# Designing a minibinder against an Rrf2 family transcriptional regulator

The target is a transcriptional regulator of the Rrf2 family, a group of bacterial DNA-binding proteins. The chain modelled here may be only one domain of it.

Target sequence: MLTKKGKYGLKALVDLAQLGPGETAFISEIALRNNIPKKFLDTILLELRNGGILRSKKGPGGGYSLSHPASEIRIGHAIRLLDGPLAPIRCASRTAFEACDDCADPVNCQVRRSMTQVRDAIAAILDNMTLEQFVATPSLNELTQDEQQEKRATA

The binder is an 88-residue minibinder built from helices and loops.

Starting binder sequence: DRSPWDMSKSDMKYLRKRVSAFSKELESLIKKAKGNKKLQSSLKIVLSEAESEFDKIEKQGGKDKPLSEALDELKTFERLKKAALKAQ

This is the structural model for those sequences.
């Protein structure tokens, strides 16, 4: 489901989300900061650009940047672009259904029906998670620490 | 302009038309399958799963789902319909 390619893509998106207005980053800078093989990152950034998540600029002052605000970029869409469908098995895919070689009755298959529910739960989380929220995940944890401590003290 | 993944109002209208046609076809097949409880049950499963998915898409107004992805989902349900019919 999430491959090394998808993981590196998400790390690159986090890096690019931290740029200031008008700023760009070169592939070599992103690769160095995140310990990502440069050739692999080149493929990843190109796919994200072709999918409309990134834009690139040639020449002096060139590099990569987000093509939309981080608040409009969904993590589930980024993962699908790099790694394909979110389904744990091909017959549970909503968009790229493929029955198993040995499947006689996919409609009544409990594995398909159960794994479709798993796929739907994954999609519900990732398709409602923006890159902005993804970057801020430790900040949300910091905000809830005092609430959790306060609840335990009053219990 | 806000999100590359959102459907427009015209996209949603087109999707509704395609989903309605699929649902009507499936309902007709279920009626024709009267006396074949196995086929009827299988087709009802496909219809139920499709209705659940496309009701979610409708409720969210097509947010975060491009038309091409929604049509691919419809193709999945077409394939499940075919599988139900072939199992007979």

The site on the target combines a helical stretch around Glu72, His77 and Arg80, a loop from Ser93 to Phe97, a second patch from Ala104 to Asn108, and the nearby Arg112, Arg113 and Arg119. It is rich in arginine, with greasy spots at Phe97, Pro106 and Val107 and acidic residues at Asp105, Asp120 and Asp127.

In the starting design, the binder's N-terminal loop places Pro4 and Trp5 against the target's His68, Ile53 and His77. Binder helix 2 brings Ile45 and Val46 to Val107 and Glu49 to the arginines. Binder helix 3 runs along Arg94, Phe97 and Pro106, with Leu80 in the greasy patch.

The structures and the binding outcomes below all come from computation; they are reasonable guesses, and nothing here has been measured.

## 1. Arg2→Met / Ile45→Lys / Glu73→Leu / Arg79→Met

In the starting design, Arg2 has no steady contact, Ile45 packs against the target's Val107, and Glu73 lies against Arg94. Arg79 packs on Phe97 and its side chain hydrogen-bonds to that residue's backbone.

Arg2→Met / Ile45→Lys / Glu73→Leu / Arg79→Met: predicted to make no real change in binding. The starting design stays the running best.

Lys45 still packs on Val107 and adds a hydrogen bond to Asn108. Leu73 and Met79 keep their packing, though Met79 loses the hydrogen bond. Gains and losses may roughly cancel.

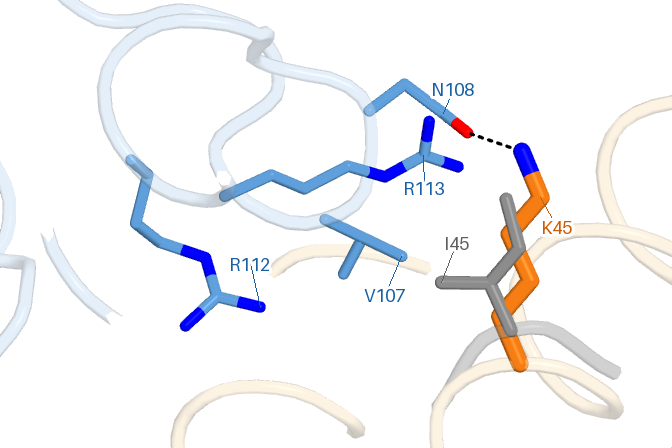
Close-up of Ile45→Lys, with the old side chain in gray, the new one in orange and the target's Val107, Asn108, Arg112 and Arg113 in blue. Only one of the repeated predictions is pictured each time, with dashes for its possible hydrogen bonds; only those that persist from model to model count as bonds in the text.

## 2. Ile45→Val / Glu49→Asn / Glu69→Gln / Leu80→Val

Ile45 packs on the target's Val107. Glu49 forms salt bridges with Arg112 and Arg113, and Glu69 forms one with Arg80. Leu80 packs on Phe97, Val107 and Arg112.

In silico, this set should lower affinity for the target by a wide margin. The starting design is kept.

The model finds no trustworthy placement for these side chains, so there are no new contacts to read. One plausible factor is that Asn49 has no charge to offer the two arginines, but the four mutations cannot be separated.

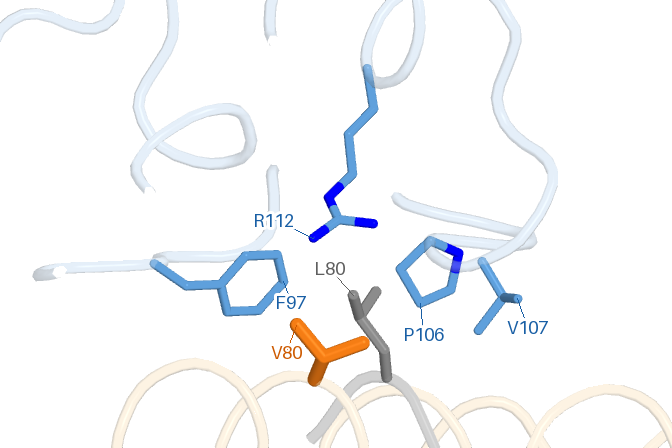
Close-up of Leu80→Val with the target's Phe97, Pro106, Val107 and Arg112.

## 3. Glu69→Arg / Ala84→Met

Glu69, on binder helix 3, forms a salt bridge with the target's Arg80. Ala84, further along the same helix, only grazes Val107.

Computed against the running best, the pair comes out negative for binding. The starting design still stands.

Met84 reaches Asp105, Pro106 and Val107, so contact there grows. Arg69 packs on Arg80 and Thr95, but places one positive charge beside another. That repulsion probably contributes, although Met84 was not tested alone.

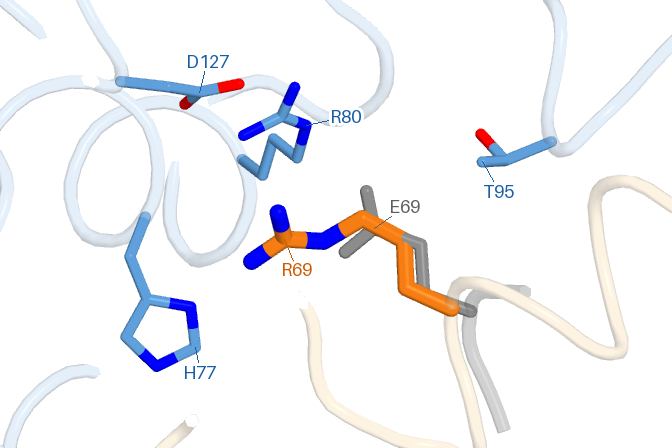
Close-up of Glu69→Arg with the target's His77, Arg80, Thr95 and Asp127.

## 4. Ser42→His / Lys65→Leu

Ser42, on binder helix 2, hydrogen-bonds to the target's Asn108. Lys65 sits in the loop before helix 3 and has no steady contact.

Ser42→His / Lys65→Leu: a worse binder, by prediction. Neither mutation is carried forward.

His42 trades the bond to Asn108 for one to Asp105 and also packs on Asp105 and Val107. Leu65 still touches nothing steadily, while Glu69 loses its salt bridge with Arg80. With contacts both gained and lost, the interface does not clearly explain the drop.

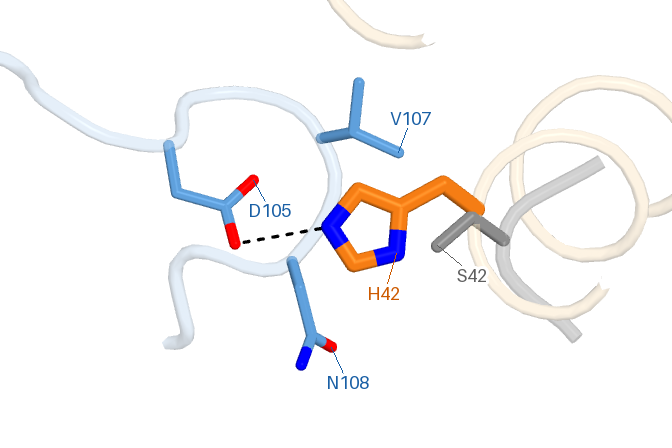
Close-up of Ser42→His with the target's Asp105, Val107 and Asn108.

## 5. Lys63→Arg / Lys65→Tyr / Glu69→Leu / Leu80→Ile

Lys63 lies near the target's Arg74, a like charge, and Lys65 has no steady contact. Glu69 pairs with Arg80, and Leu80 packs on Phe97, Val107 and Arg112.

In silico, the four together should lower affinity for the target sharply. The starting design remains the running best.

No dependable pose emerges, so the new contacts are unknown. Ile80 is as greasy as leucine but differently shaped, which may matter in a packed spot; the other three mutations could matter as much.

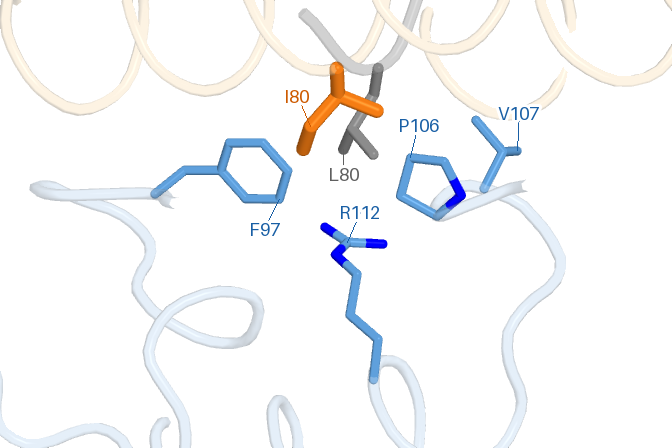
Close-up of Leu80→Ile with the target's Phe97, Pro106, Val107 and Arg112.

## 6. Arg2→His / Thr76→Met

Arg2 has no steady contact. Thr76, on binder helix 3, packs on the target's Arg94 and Phe97, and its side chain hydrogen-bonds to the backbone of Arg94.

Computed against the running best, this pair is negative for binding. The starting design is retained.

His2 also lacks a steady contact. Met76 still packs on Arg94 and Phe97, but the hydrogen bond is gone. Methionine's side chain is a poor substitute for threonine's hydroxyl, which likely accounts for part of the loss.

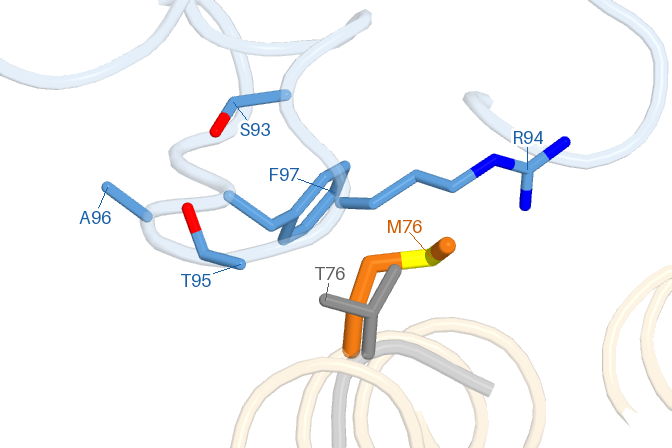
Close-up of Thr76→Met with the target's Ser93, Arg94, Thr95, Ala96 and Phe97.

## 7. Asp64→Tyr / Glu69→Tyr

Asp64, in the loop before binder helix 3, packs on the target's Arg74 and forms a salt bridge with it, while its backbone hydrogen-bonds to His77. Glu69 forms a salt bridge with Arg80.

Asp64→Tyr / Glu69→Tyr: a better binder, by prediction. Both mutations are carried forward in the new running best.

Tyr64 packs on Arg74, Asp127 and Asn128 and hydrogen-bonds to Asn128; Tyr69 packs on Arg80. Elsewhere, the binder's Asp6 now pairs with Arg74, and Ser3 hydrogen-bonds to the backbone of Glu72. Large aromatic rings can lie well against arginine, which may outweigh the lost salt bridges.

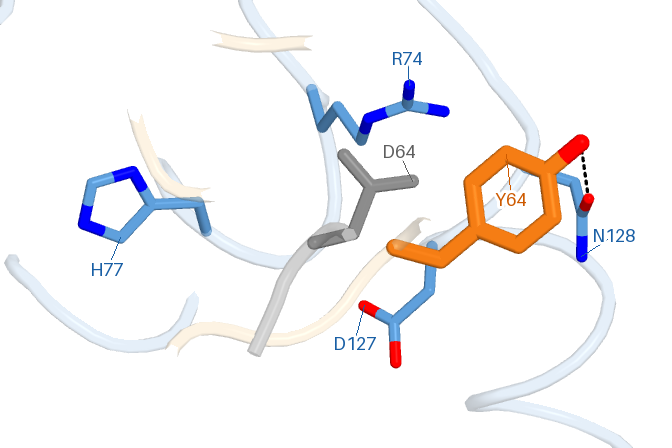
Close-up of Asp64→Tyr with the target's Arg74, His77, Asp127 and Asn128.

## 8. Glu49→Asp / Glu53→Arg / Arg79→Lys / Ala87→Tyr

In the running best, Glu49 pairs with the target's Arg112. Glu53 packs on and pairs with Arg94 but sits near the like-charged Asp120. Arg79 packs on Phe97 and hydrogen-bonds to its backbone, and Ala87 just brushes Ala104.

In silico, this set should raise affinity for the target. All four mutations are carried forward.

Asp49 now pairs with Arg113, and Lys79 keeps both of Arg79's contacts. Tyr87 makes only light contact with Cys103, Ala104 and Pro106. Arg53 packs on Arg94 but lies near two positive charges, Arg94 and Arg119. Relief from Asp120 may help, yet the contacts do not show which mutation matters.

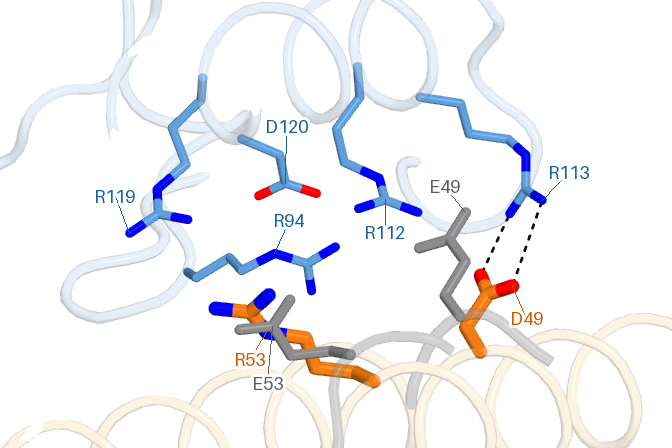
Close-up of Glu53→Arg and Glu49→Asp with the target's Arg94, Arg112, Arg113, Arg119 and Asp120.

## 9. Val46→Leu / Lys79→Phe

Val46, on binder helix 2, packs on the target's Val107. Lys79, on helix 3, packs on Phe97 and hydrogen-bonds to its backbone.

Computed against the running best, the pair is negative for binding. The design from section 8 stays in place.

Leu46 loses its steady contact, and neighbouring Ile45 also leaves Val107. Phe79 still packs on Phe97 but without the hydrogen bond. The bulkier leucine may disturb the fit around Val107, though Phe79 could share the blame.

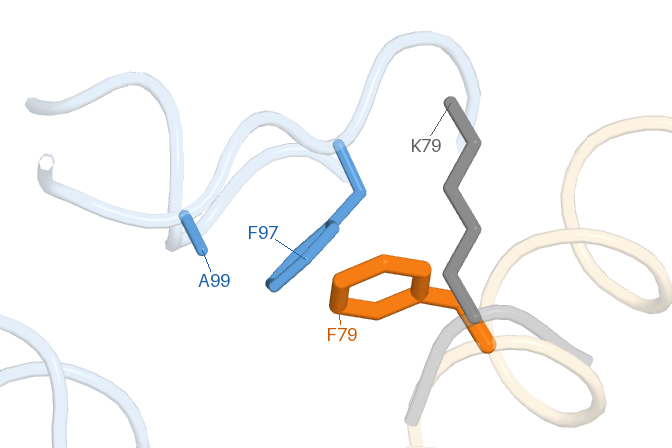
Close-up of Lys79→Phe with the target's Phe97 and Ala99.

## 10. Tyr64→Leu / Glu73→Arg

Tyr64 packs on the target's Arg74, Asp127 and Asn128 and hydrogen-bonds to Asn128. Glu73, on binder helix 3, lies against Arg94.

Tyr64→Leu / Glu73→Arg: a far worse binder, by prediction. The running best is unchanged.

The model cannot place either new side chain reliably. Arg73 would bring a positive charge towards Arg94, a likely source of repulsion, but the loss of Tyr64 may count as well.

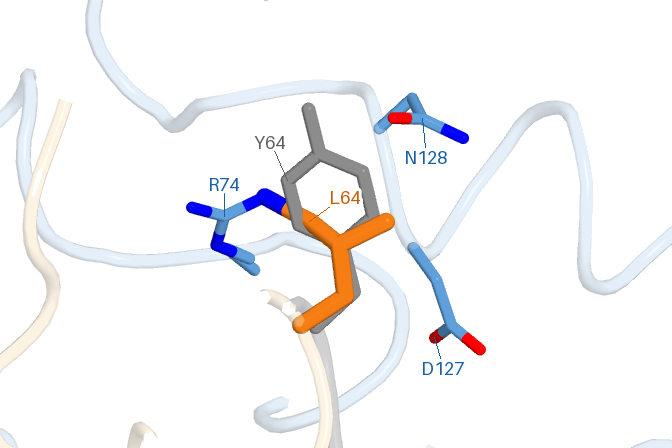
Close-up of Tyr64→Leu with the target's Arg74, Asp127 and Asn128.

## 11. Glu27→Lys / Glu73→Asp

Glu27, on binder helix 1, has no steady contact with the target. Glu73 packs on the target's Arg94.

In silico, this pair should lower affinity for the target substantially. Neither mutation is kept.

Lys27 remains without contact, and Asp73 still packs on Arg94. Lys79 loses its hydrogen bond to the backbone of Phe97, and Gln88 loses one to Asp105. These losses fit the direction of the result but hardly its size, so the cause stays open.

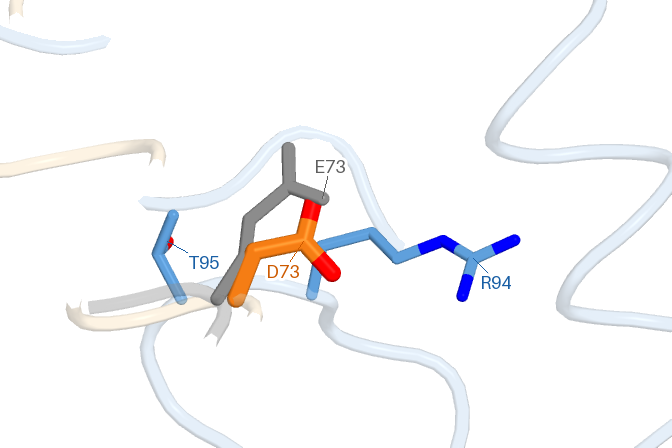
Close-up of Glu73→Asp with the target's Arg94 and Thr95.

## 12. Asp1→Ser / Tyr87→Trp

Asp1 reaches the target's Arg74 through a backbone hydrogen bond. Tyr87, near the end of binder helix 3, lightly touches Cys103, Ala104 and Pro106.

Computed against the running best, the pair is positive for binding. Both mutations are carried forward.

Ser1 keeps the backbone bond to Arg74, and its side chain adds one to the backbone of Ser71. Trp87 packs on Asp105, which also gains a salt bridge from the binder's Lys38, while Gln88 loses its bond there. Tryptophan's larger surface may help, but Ser1 may too.

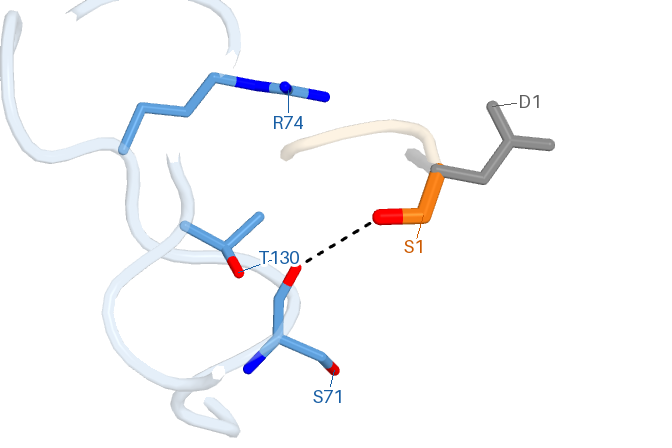
Close-up of Asp1→Ser with the target's Ser71, Arg74 and Thr130.

## 13. Tyr64→Leu / Glu73→Trp / Thr76→Met / Leu80→Glu

Tyr64 packs on the target's Arg74 and Asp127, and Glu73 on Arg94. Thr76 packs on Phe97 and hydrogen-bonds to the backbone of Arg94. Leu80 packs on Phe97, Pro106, Val107 and Arg112.

The four together: a far worse binder, by prediction. The design from section 12 remains the running best.

The predicted placement is too uncertain to yield contacts. A charged Glu80 is probably a poor match for the greasy patch, but no mutation is isolated.

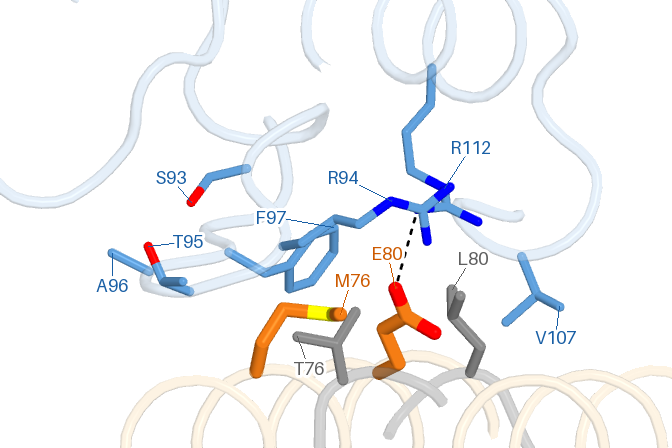
Close-up of Leu80→Glu and Thr76→Met with the target's Ser93, Arg94, Thr95, Ala96, Phe97, Val107 and Arg112.

## 14. Pro4→Ser / Lys38→Tyr

Pro4, in the binder's N-terminal loop, packs on the target's His68 and Glu72. Lys38, on helix 2, forms a salt bridge with Asp105.

In silico, this pair should lower affinity for the target by a large margin. The running best is kept.

Neither Ser4 nor Tyr38 holds a steady contact. Ser1 loses both its hydrogen bonds, and Trp5 slips off Gly52. Tyr38 lacks the positive charge that paired with Asp105, a likely part of the loss alongside the loosened N-terminal loop.

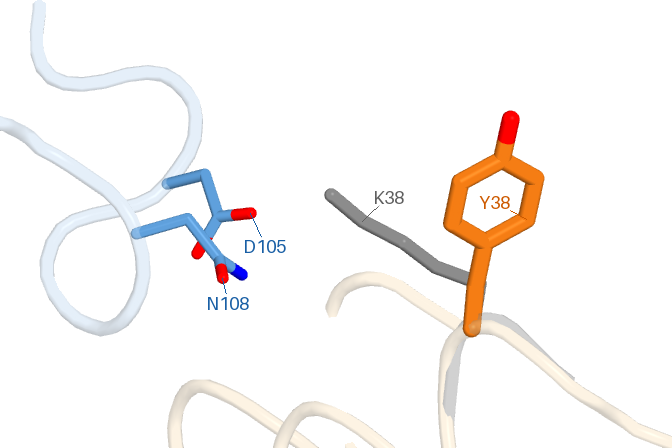
Close-up of Lys38→Tyr with the target's Asp105 and Asn108.

## 15. Arg2→Lys / Ala84→Val

Arg2 lightly touches the target's Glu72 and Arg74. Ala84, on binder helix 3, has only slight contact with Val107.

Computed against the running best, the pair is negative for binding. Neither mutation is carried forward.

Lys2 keeps just a faint contact with Glu72, while Val84 packs on Val107. Trp87 gains contacts with Ala104, but Lys38 loses its salt bridge with Asp105. The bulkier Val84 may shift the helices slightly, though this remains a guess.

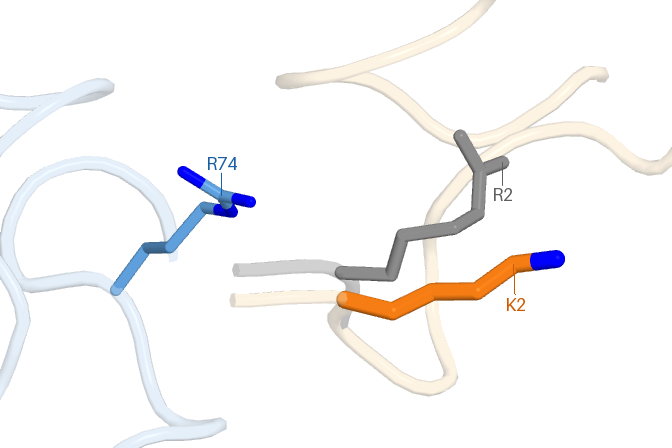
Close-up of Arg2→Lys with the target's Arg74.

## 16. Pro4→Glu / Phe77→Tyr / Lys79→Arg / Leu80→Gln

Pro4 packs on the target's His68 and Glu72, and Phe77 barely meets Arg94. Lys79 packs on Phe97 and hydrogen-bonds to its backbone. Leu80 packs on Phe97, Pro106, Val107 and Arg112.

The set of four: a far worse binder, by prediction. The running best does not change.

No reliable contacts can be read from the model. Gln80 is polar where the target offers mostly greasy surface, a likely handicap, but its share cannot be separated from the rest.

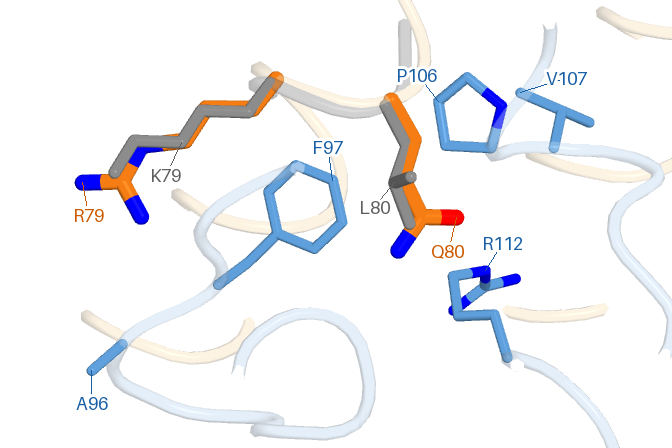
Close-up of Leu80→Gln and Lys79→Arg with the target's Ala96, Phe97, Pro106, Val107 and Arg112.

## 17. Pro4→Ala / Tyr64→His / Phe77→Met / Ala84→Val

Pro4 packs on the target's His68 and Glu72, and Tyr64 on Arg74 and Asp127. Phe77 and Ala84 make only marginal contact, with Arg94 and Val107 respectively.

In silico, these mutations should lower affinity for the target strongly. The design from section 12 is retained.

The interface is not confidently modelled, so the new contacts are unknown. His64 has a smaller ring than tyrosine and may cover Arg74 less well, but any of the four could be responsible.

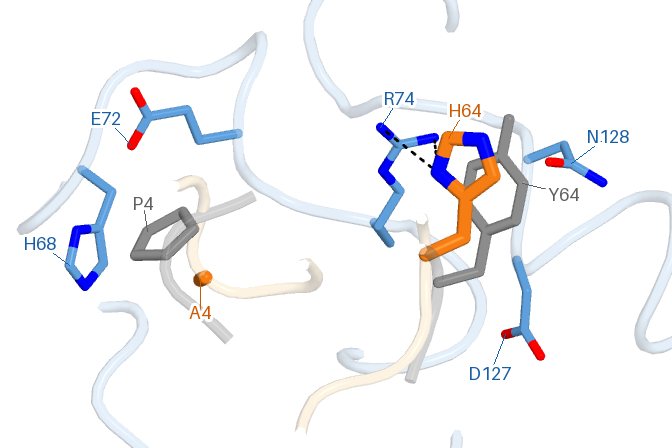
Close-up of Tyr64→His and Pro4→Ala with the target's His68, Glu72, Arg74, Asp127 and Asn128.

## 18. Trp5→Arg / Ile45→Pro / Phe77→Arg / Leu80→Val

Trp5 packs on the target's Gly52, Ile53, His68, Ile73 and His77. Ile45 packs on Val107, Phe77 skims Arg94, and Leu80 covers Phe97, Pro106, Val107 and Arg112.

Computed against the running best, the set is strongly negative for binding. None of it is kept.

Again, the model gives no pose worth interpreting. Proline tends to break helices, so Pro45 may disrupt binder helix 2; losing Trp5's broad contact could be just as costly.

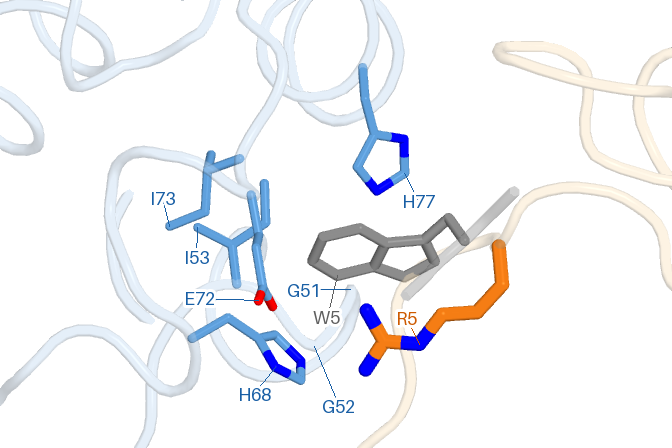
Close-up of Trp5→Arg with the target's Gly51, Gly52, Ile53, His68, Glu72, Ile73 and His77.

## What this target wants from a binder

The overall best is the design from section 12, predicted to bind far better than the starting design. It carries Asp1→Ser, Glu49→Asp, Glu53→Arg, Asp64→Tyr, Glu69→Tyr, Arg79→Lys and Ala87→Trp.

Final binder sequence: SRSPWDMSKSDMKYLRKRVSAFSKELESLIKKAKGNKKLQSSLKIVLSDAESRFDKIEKQGGKYKPLSYALDELKTFEKLKKAALKWQ

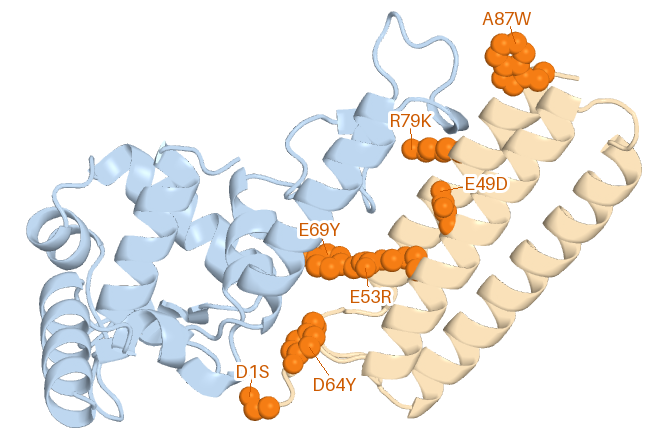
The whole final complex, with the target in pale blue, the binder in pale orange and the side chains that differ from the start as orange spheres.

The predictions favor three anchoring regions. In the N-terminal loop, Pro4 and Trp5 cover the surface around the target's His68 and His77. Every replacement tried there came out far worse, though always alongside other mutations.

On binder helix 3, position 80 favors leucine against Phe97, Pro106 and Val107. Valine, isoleucine, glutamate and glutamine all appeared in failing sets, but never alone. Thr76 is best kept for its bond to the backbone of Arg94, and lysine suits position 79. Small Ala84 seems preferable to methionine or valine, even though both make more contact.

Around the target's Arg74 and Arg80, tyrosine at positions 64 and 69 is favored over the original acids. Acidic residues still suit position 49, near Arg112 and Arg113, while Lys38 answers Asp105. Charge matching is not the whole story, however: Arg53 sits near two arginines in the best design.

The predictions advise against arginine at positions 69 and 73, where it faces like charge, and against polar groups at position 80. Position 45 appears to tolerate lysine, but proline is a risk. Since most mutations were tried in groups, these are preferences to test one at a time.